Scientist: The target is a LytR/AlgR family response regulator transcription factor from Spirosoma, possibly just one domain of it.

Target sequence: MNAPLPPLSKLIKIPGIASPVQSETISHFEGFGNYSRLFFLGKSAPVVVSQTLKLFELQLPNFLRVSKSHLVNPQHIISLDNLKGRSNQLTLSNEVFVPVSRRRIDGIRTQLSVQGVH

Starting binder: QLYLLVEVKGLSKEEYNDPDYVEKKLKEKFKEHNKELKKHGLKIIEAKTPERIQEDGEYYANFEFLVIPISELQ

This is the structural model for those sequences.
């Protein structure tokens, strides 16, 4: 059997949250200052923790850092669109839209191609 | 639009058994977070009663704050 990338879903301990969380339930993180908003699929309001995106990026190596302020679960990316005259944009499950920074777009396209996202 | 700010703090056994300590920490965290959140247009409107947790020989306090955008206060 192959030794692939980390499992698509795993139980992780997120600093600031008492119970472990299944990574597949996380849609994305939005960073602001010293805080991060965690958005969960099928859940109500996002949860805020007093940790930066850098911490979660290290803990969740399969997630994609698509801008200074967004870390995205690639399992929930539906498409990447190049908007005419604007920055590139990801569409997530539930139709959430996330911008991708110009600096990161080439790396993101490469990573999504490897994962079969078109 | 309502957010839940969550924060877990490790406690010593002495701190866990001292309810004044946890309440003091809640007040400190309330002030610190409100100051920082204001920079981002947010404010705490409620601090929930902290939960003290004992698990596997470890002691913790769960702090939870209800947060809204300042623009939604009238």
């Amino acid at each position: 059997m192959n030794a692939p990338l980390p499992p698509l879903s795993k139980l992780i301990k997120i600093p600031g949250i008492a119970s472990p969380v299944q990574s597949e339930t996380i849609s994305h993180f939005e960073g602001f200052g010293n805080y991060s908003r965690l958005f969960f699929l099928g859940k109500s309001a996002p949860v805020v923790v007093s940790q930066t995106l850098k911490l979660f990026e290290l803990q969740l190596p399969n997630f994609l850092r698509v801008s200074k302020s967004h870390l995205v679960n690639p399992q929930h990316i539906i498409s990447l669109d190049n908007l005419k005259g604007r920055s590139n944009q990801l569409t997530l499950s539930n139709e959430v839209f996330v911008p991708v920074s110009r600096r990161r777009i080439d790396g993101i396209r490469t990573q999504l191609s490897v994962q079969g996202v078109h | 639009q309502l957010y839940l700010l969550v924060e877990v703090k490790g406690l010593s056994k002495e701190e866990y058994n001292d309810p004044d300590y946890v309440e003091k920490k809640l007040k400190e965290k309330f002030k610190e977070h409100n100051k920082e959140l204001k920079k981002h247009g947010l404010k705490i409107i409620e601090a929930k009663t902290p939960e003290r947790i004992q698990e596997d020989g470890e002691y913790y306090a769960n702090f939870e704050f209800l947060v809204i955008p300042i623009s939604e206060l009238q």

Colleague: Every structure and outcome we discuss is a computational prediction, with nothing measured.

Scientist: What happens when the binder's leucine 5 goes to phenylalanine and glutamate 51 to lysine?

Colleague: The modelled interface improves, and this mutant becomes the running best. Leu5, in the binder's first strand, lies against the target's Tyr35, Val48 and Val49. Phe5 keeps that largely hydrophobic patch covered and also reaches Ser50. Position 51, in the third strand, has no lasting contact with the target either way, though this pair alone cannot assign the credit.

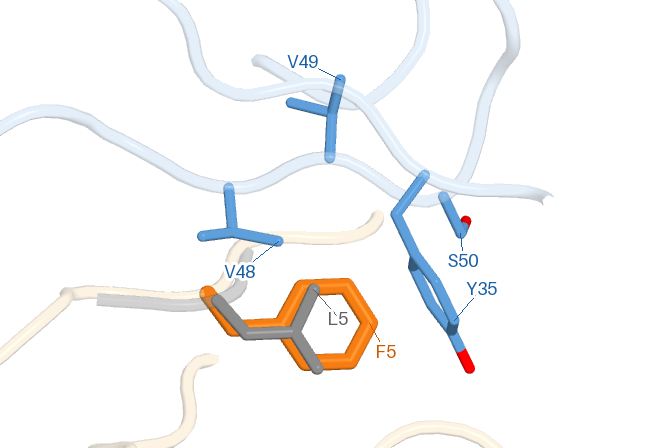
Leucine 5 to phenylalanine beside Tyr35, Val48, Val49 and Ser50, with the old side chain gray, the new one orange and the target's residues blue. Only one of the repeated predictions is pictured each time, with dashes for its possible hydrogen bonds; the discussion ignores those that don't recur across predictions.

Scientist: And taking phenylalanine 5 to leucine again, with Lys51 left in place?

Colleague: The modelled interface deteriorates, so Phe5 stays. Leucine still meets the target's Tyr35, Val48 and Val49, but lets go of Ser50. This isolates position 5, and suggests that a flat ring fits the patch better than a shorter, branched side chain.

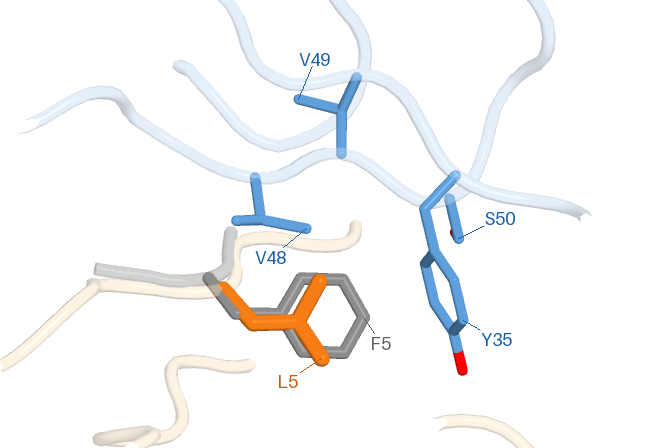
Phenylalanine 5 to leucine, with the target's Tyr35, Val48, Val49 and Ser50.

Scientist: What about leucine 4 to phenylalanine together with histidine 33 to valine?

Colleague: The modelled interface deteriorates sharply, and the binder can no longer be placed reliably. In the running best, Leu4 makes a backbone hydrogen bond with the target's Val48, while His33, in the binder's second helix, touches and hydrogen-bonds to the target's Tyr35. Valine's side chain cannot form that bond, but either mutation could be responsible.

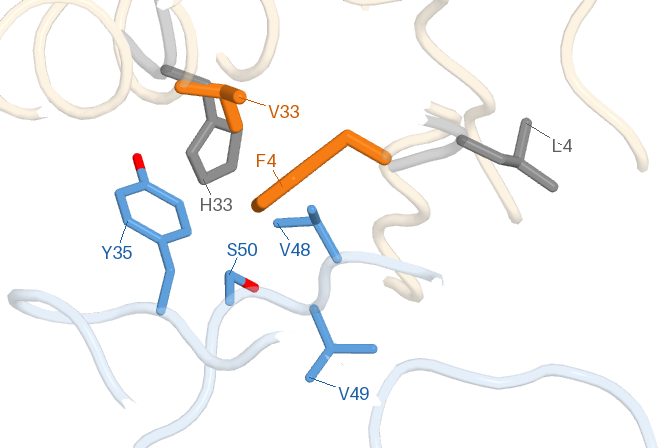
Leucine 4 to phenylalanine and histidine 33 to valine, overlaid on the earlier pose near the target's Tyr35, Val48, Val49 and Ser50.

Scientist: How does valine 6 to proline fare, paired with glutamate 36 to aspartate?

Colleague: There is a large deterioration in the modelled interface, with no dependable pose. The binder's Val6 touches the target's Gly16 and Val47, and its backbone bonds to Val48. Proline lacks an amide hydrogen and tends to disrupt strand pairing. The binder's Glu36 rests against the target's Tyr35, which a shorter aspartate might not reach. The two effects cannot be separated.

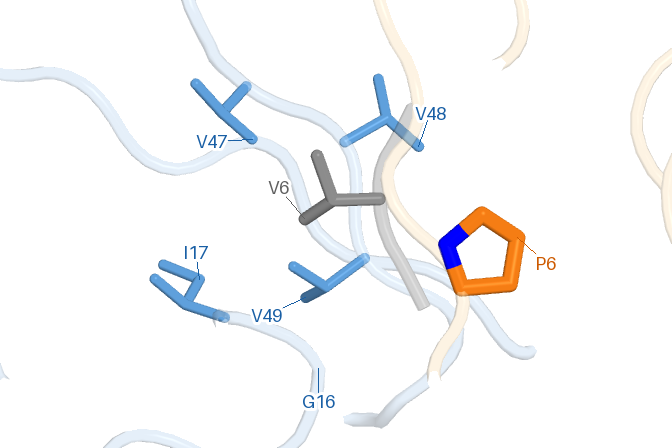
Valine 6 to proline, overlaid on the earlier pose by the target's Gly16, Ile17, Val47, Val48 and Val49.

Scientist: Suppose we change valine 6 to leucine.

Colleague: The modelled interface is essentially unchanged, and Val6 stays. Leucine keeps the backbone bond to the target's Val48 and the contacts with Gly16 and Val47, and adds Ile17. There seems to be room for a larger aliphatic group, without any reward for it.

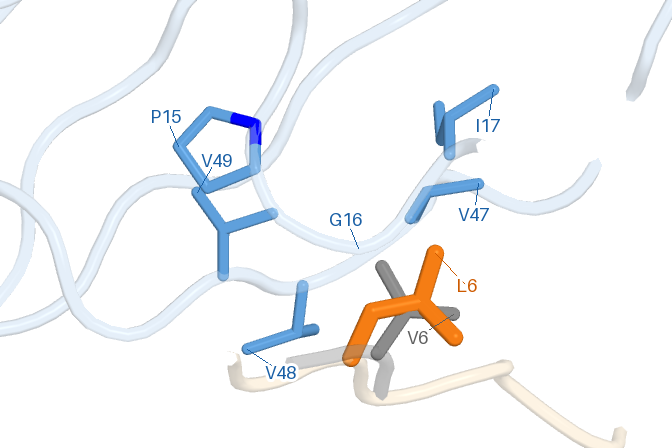
Valine 6 to leucine, with the target's Gly16, Ile17, Val47 and Val48 among the residues drawn.

Scientist: What do histidine 40 to methionine and asparagine 62 to tryptophan do?

Colleague: The modelled interface deteriorates badly, leaving the binder's position uncertain. His40, in the second helix, lies against the target's Phe32, and methionine removes that ring-to-ring contact. Asn62, in the binder's fourth strand, has no consistent partner on the target, but a bulky tryptophan could crowd the loop around Gly16. Either might do the damage.

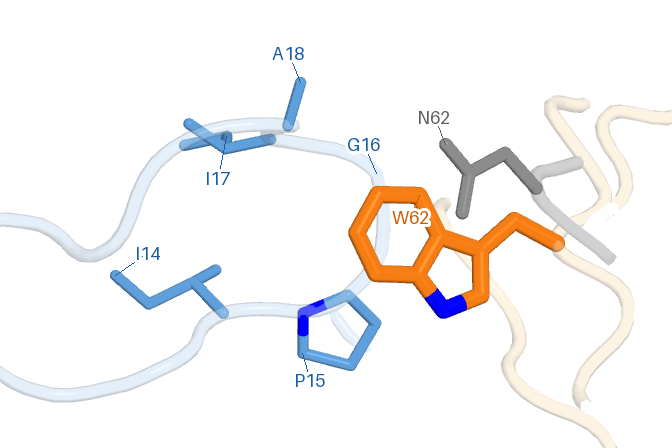
Asparagine 62 to tryptophan, beside the target's loop from Ile14 to Ala18.

Scientist: And histidine 33 to phenylalanine on its own?

Colleague: The modelled interface deteriorates greatly, and no trustworthy pose emerges. Phenylalanine preserves a ring, but it is larger and lacks the nitrogens that let histidine hydrogen-bond to the target's Tyr35. I infer that aromatic character alone is not enough here.

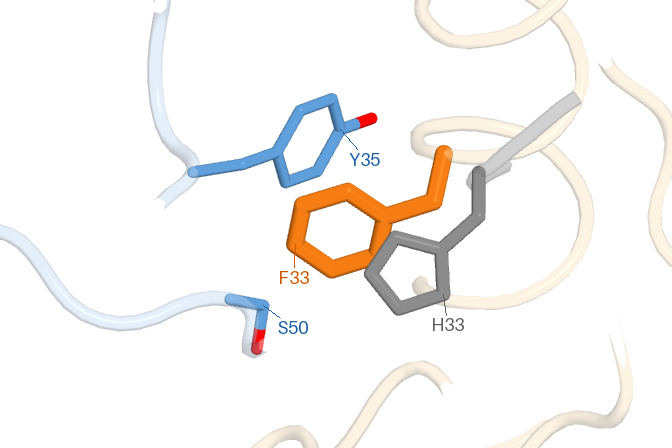
Histidine 33 to phenylalanine, with the target's Tyr35 and Ser50.

Scientist: Back in the first strand, what about valine 8 to arginine?

Colleague: That makes the modelled interface deteriorate, so it is not kept. Val8 only grazes the target's Gly16, whereas arginine settles against Pro15. A firmer contact does not explain a poorer result, though a long, charged side chain may be awkward beside this loop.

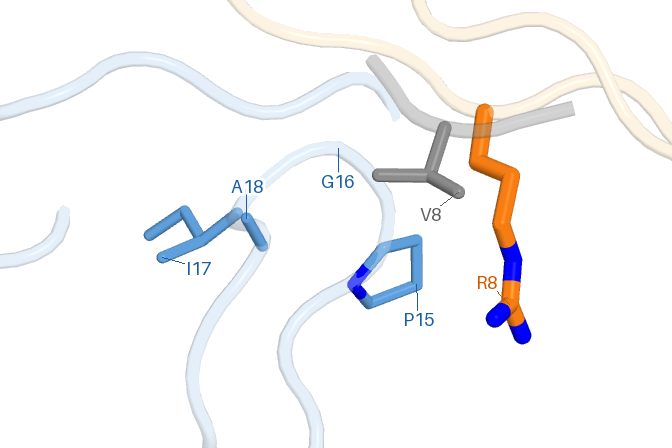
Valine 8 to arginine, beside the target's Pro15, Gly16, Ile17 and Ala18.

Scientist: What comes of histidine 33 to methionine?

Colleague: A steep deterioration of the modelled interface, again without a reliable placement. Methionine is flexible and could in principle mould itself to the target's Tyr35, but it is a poor hydrogen-bonding partner. Like valine and phenylalanine, it gives up histidine's polar ring, which is the likely common thread.

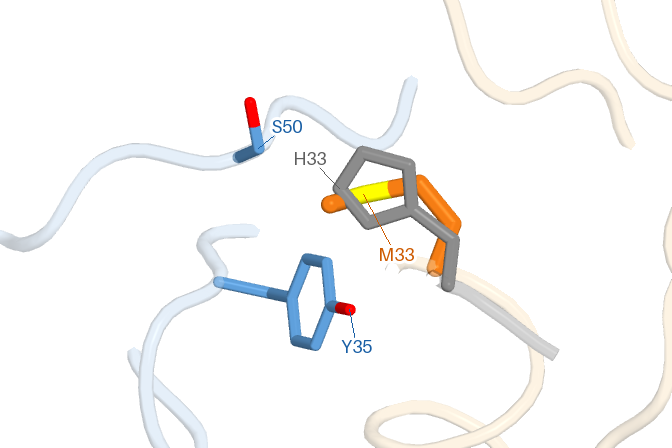
Histidine 33 to methionine, overlaid on the earlier pose near the target's Tyr35 and Ser50.

Scientist: And histidine 40 to arginine?

Colleague: The modelled interface deteriorates severely, and the binder finds no convincing position. Arginine can stack on aromatic rings, yet it does not stand in for histidine against the target's Phe32. Since this is a single mutation, position 40 itself matters, perhaps because a compact ring suits the space.

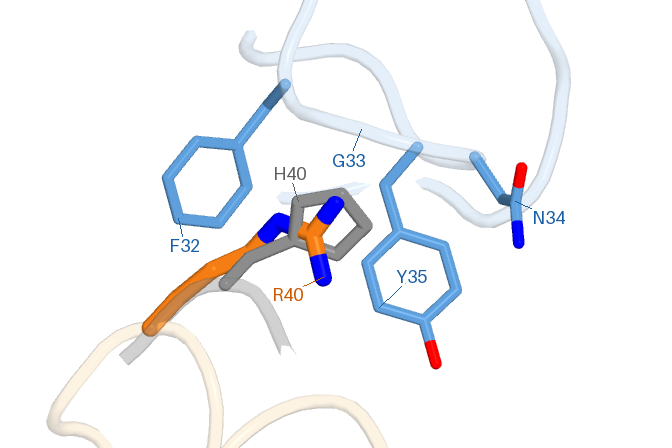
Histidine 40 to arginine, with the target's Phe32, Gly33, Asn34 and Tyr35.

Scientist: How about histidine 40 to glutamine with asparagine 62 to lysine?

Colleague: Here the modelled interface deteriorates heavily, with the pose unresolved. Glutamine offers some of histidine's polarity but no ring to lay against the target's Phe32. That fits the other replacements at position 40, although the binder's Lys62 may share the blame.

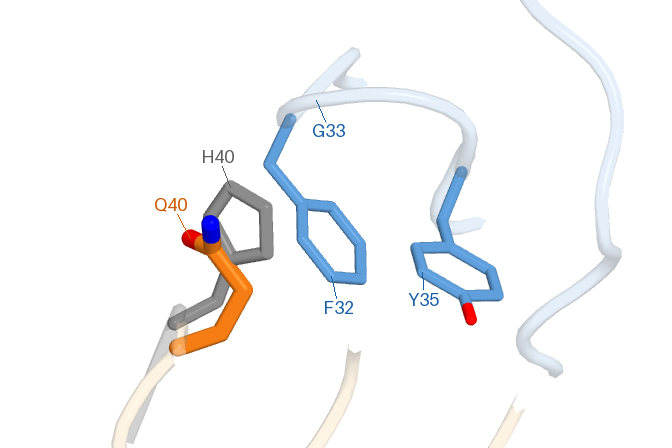
Histidine 40 to glutamine, overlaid on the earlier pose by the target's Phe32, Gly33 and Tyr35.

Scientist: What does valine 8 to serine do?

Colleague: It improves the modelled interface, giving a new running best. Serine loses valine's faint touch on the target's Gly16, and the whole binder shifts. Its Tyr3 leaves the target's Pro46 and takes over Leu4's backbone bond to Val48, while its Leu2 moves against Pro46 and Val48. Phe5 leaves the target's Tyr35, and Leu4 now lies there. The strand appears to slide along its partner. Ser8 has no persistent contact, so any benefit from its small, polar side chain is probably indirect.

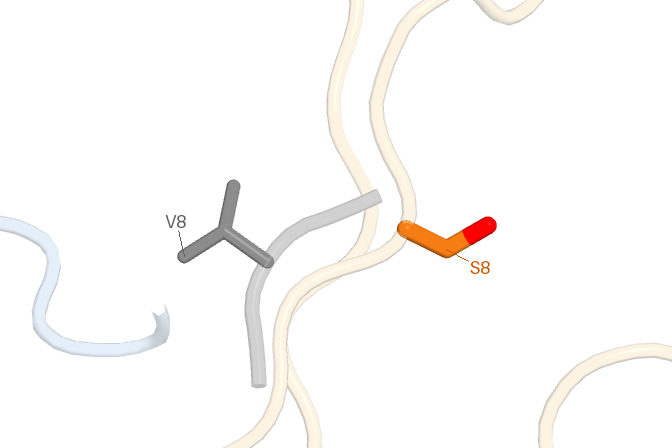
Valine 8 to serine, with the previous binder overlaid on the mutant's pose and no target residue near enough to draw.

Scientist: In this background, what happens with histidine 33 to phenylalanine?

Colleague: Once more the modelled interface deteriorates drastically, with no credible pose. Even after the shift, the binder's His33 touches and hydrogen-bonds to the target's Tyr35, so this pairing seems to anchor both arrangements.

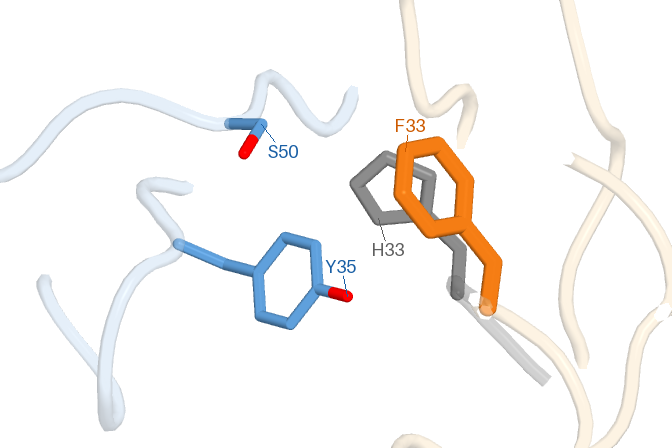
Histidine 33 to phenylalanine, overlaid on the earlier pose with the target's Tyr35 and Ser50.

Scientist: And tyrosine 3 to phenylalanine?

Colleague: The modelled interface holds about level, and Tyr3 is retained. In this pose the binder's residue 3 meets the target's Val48 through a backbone hydrogen bond, which phenylalanine makes too. The hydroxyl appears to be dispensable.

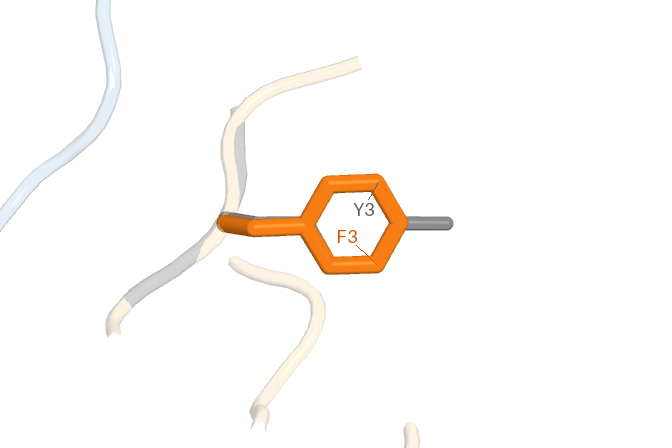
Tyrosine 3 to phenylalanine, with no target residue within drawing range.

Scientist: Next door, what about leucine 4 to lysine?

Colleague: The modelled interface improves, and the mutant takes over as the running best. Leu4 has been lying against the target's Tyr35, Val48 and Val49. Lys4 instead makes the backbone bond to Val48, in place of Tyr3, as the pose shifts again. The binder's Phe5 returns to the target's Tyr35, Tyr3 returns to Pro46, Gln1 meets Ala45, and Leu2 withdraws from Pro46 and Val48. Lysine probably resists burial in the hydrophobic patch, favoring the alignment that puts Phe5 there.

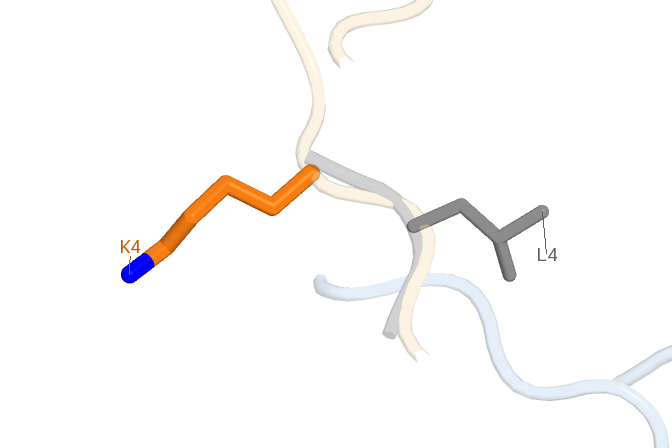
Leucine 4 to lysine, with the previous binder overlaid on the mutant's pose and no target residue close enough to show.

Scientist: What if we make both tyrosine 3 to methionine and phenylalanine 5 to methionine?

Colleague: The modelled interface hardly changes, so the running best stands. Met3 touches the target's Pro46 as tyrosine does. Met5 keeps Tyr35 and Val48 but loses Val49 and Ser50, and the binder's Leu37 parts from the target's Phe32. The contacts do not explain why these losses cost so little. Flexible methionine may adapt well, or one mutation may offset the other.

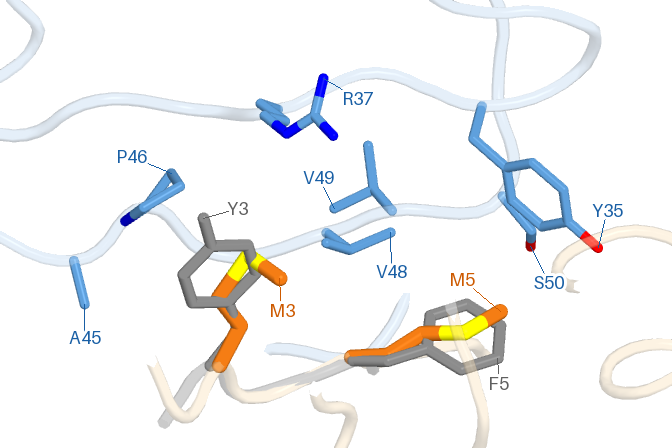
Tyrosine 3 and phenylalanine 5 to methionine, with target residues including Tyr35, Pro46, Val48, Val49 and Ser50.

Scientist: And phenylalanine 5 to leucine, now that Lys4 and Ser8 are present?

Colleague: The modelled interface deteriorates, and Phe5 remains. Leucine keeps the target's Tyr35, Val48 and Val49 but loses Ser50, and the binder's Leu37 again leaves Phe32. The binder's Val6 gains a contact with Val49 and a backbone bond to Ser50, which do not compensate. The methionine mutant has similar losses without the penalty, so I suspect leucine's branched shape more than any one missing contact.

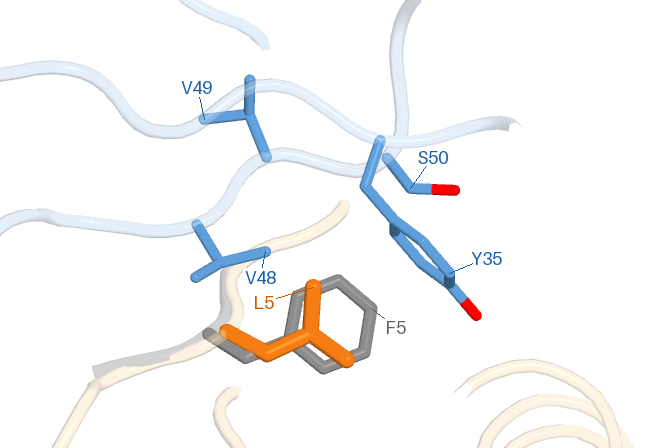
Phenylalanine 5 to leucine, shown against the target's Tyr35, Val48, Val49 and Ser50.

Scientist: What about glutamate 7 to leucine?

Colleague: The modelled interface stays much the same, and Glu7 is kept. In the first strand, Glu7 touches and hydrogen-bonds to the target's Ser50. Leucine gives up that bond and merely brushes Pro15, Gly16 and Ser50, while the binder's His40 gains a contact with the target's Tyr35. The bond appears to be optional.

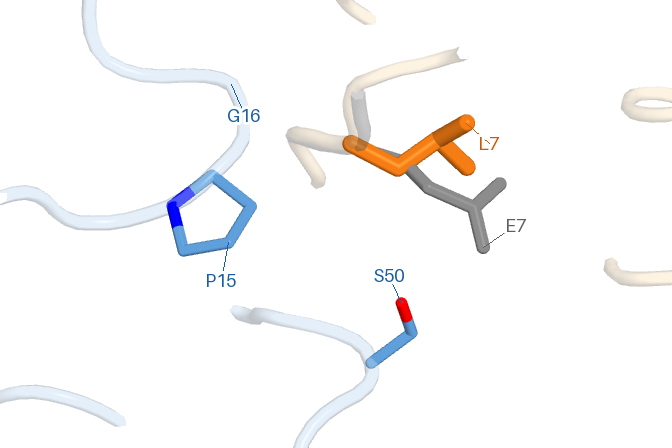
Glutamate 7 to leucine, with the target's Pro15, Gly16 and Ser50.

Scientist: Which design comes out best overall?

Colleague: The one carrying leucine 4 to lysine, leucine 5 to phenylalanine, valine 8 to serine and glutamate 51 to lysine. Its modelled interface is greatly improved over the start and is predicted with confidence, though Lys51's own contribution is unknown.

Final binder: QLYKFVESKGLSKEEYNDPDYVEKKLKEKFKEHNKELKKHGLKIIEAKTPKRIQEDGEYYANFEFLVIPISELQ

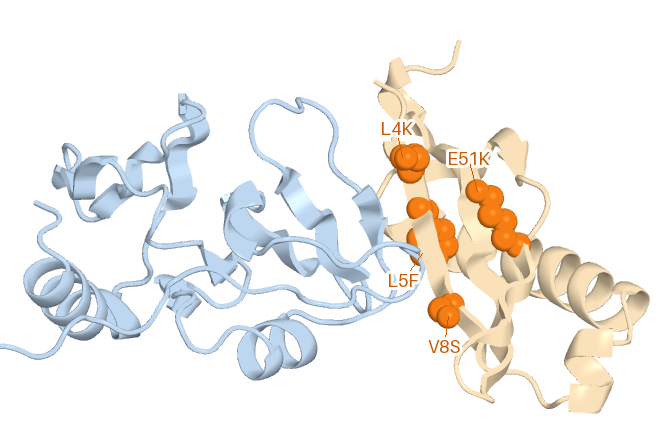
The whole final complex, with the target pale blue, the binder pale orange and the side chains that differ from the start as orange spheres.

Scientist: So what does this target want from a binder?

Colleague: The predictions favor a strand that pairs with the target's Val48 through the backbone of binder positions 4 and 6. They favor lysine over leucine at 4, phenylalanine at 5 to cover the target's Tyr35, Val48 and Val49, and valine or leucine at 6 against Gly16 and Val47. A small serine suits position 8, ending up beside the target's Pro15, while positions 3 and 7 look tolerant.

They also favor a helix presenting His33 to the target's Tyr35 and His40 to its Phe32, with the binder's Glu36, Leu37 and Leu42 around those rings. Every mutant lacking either histidine loses its predicted pose, so replacing them is the main thing to avoid. The predictions also disfavor leucine at 5, arginine at 8 and probably proline at 6, although proline appears only alongside another mutation.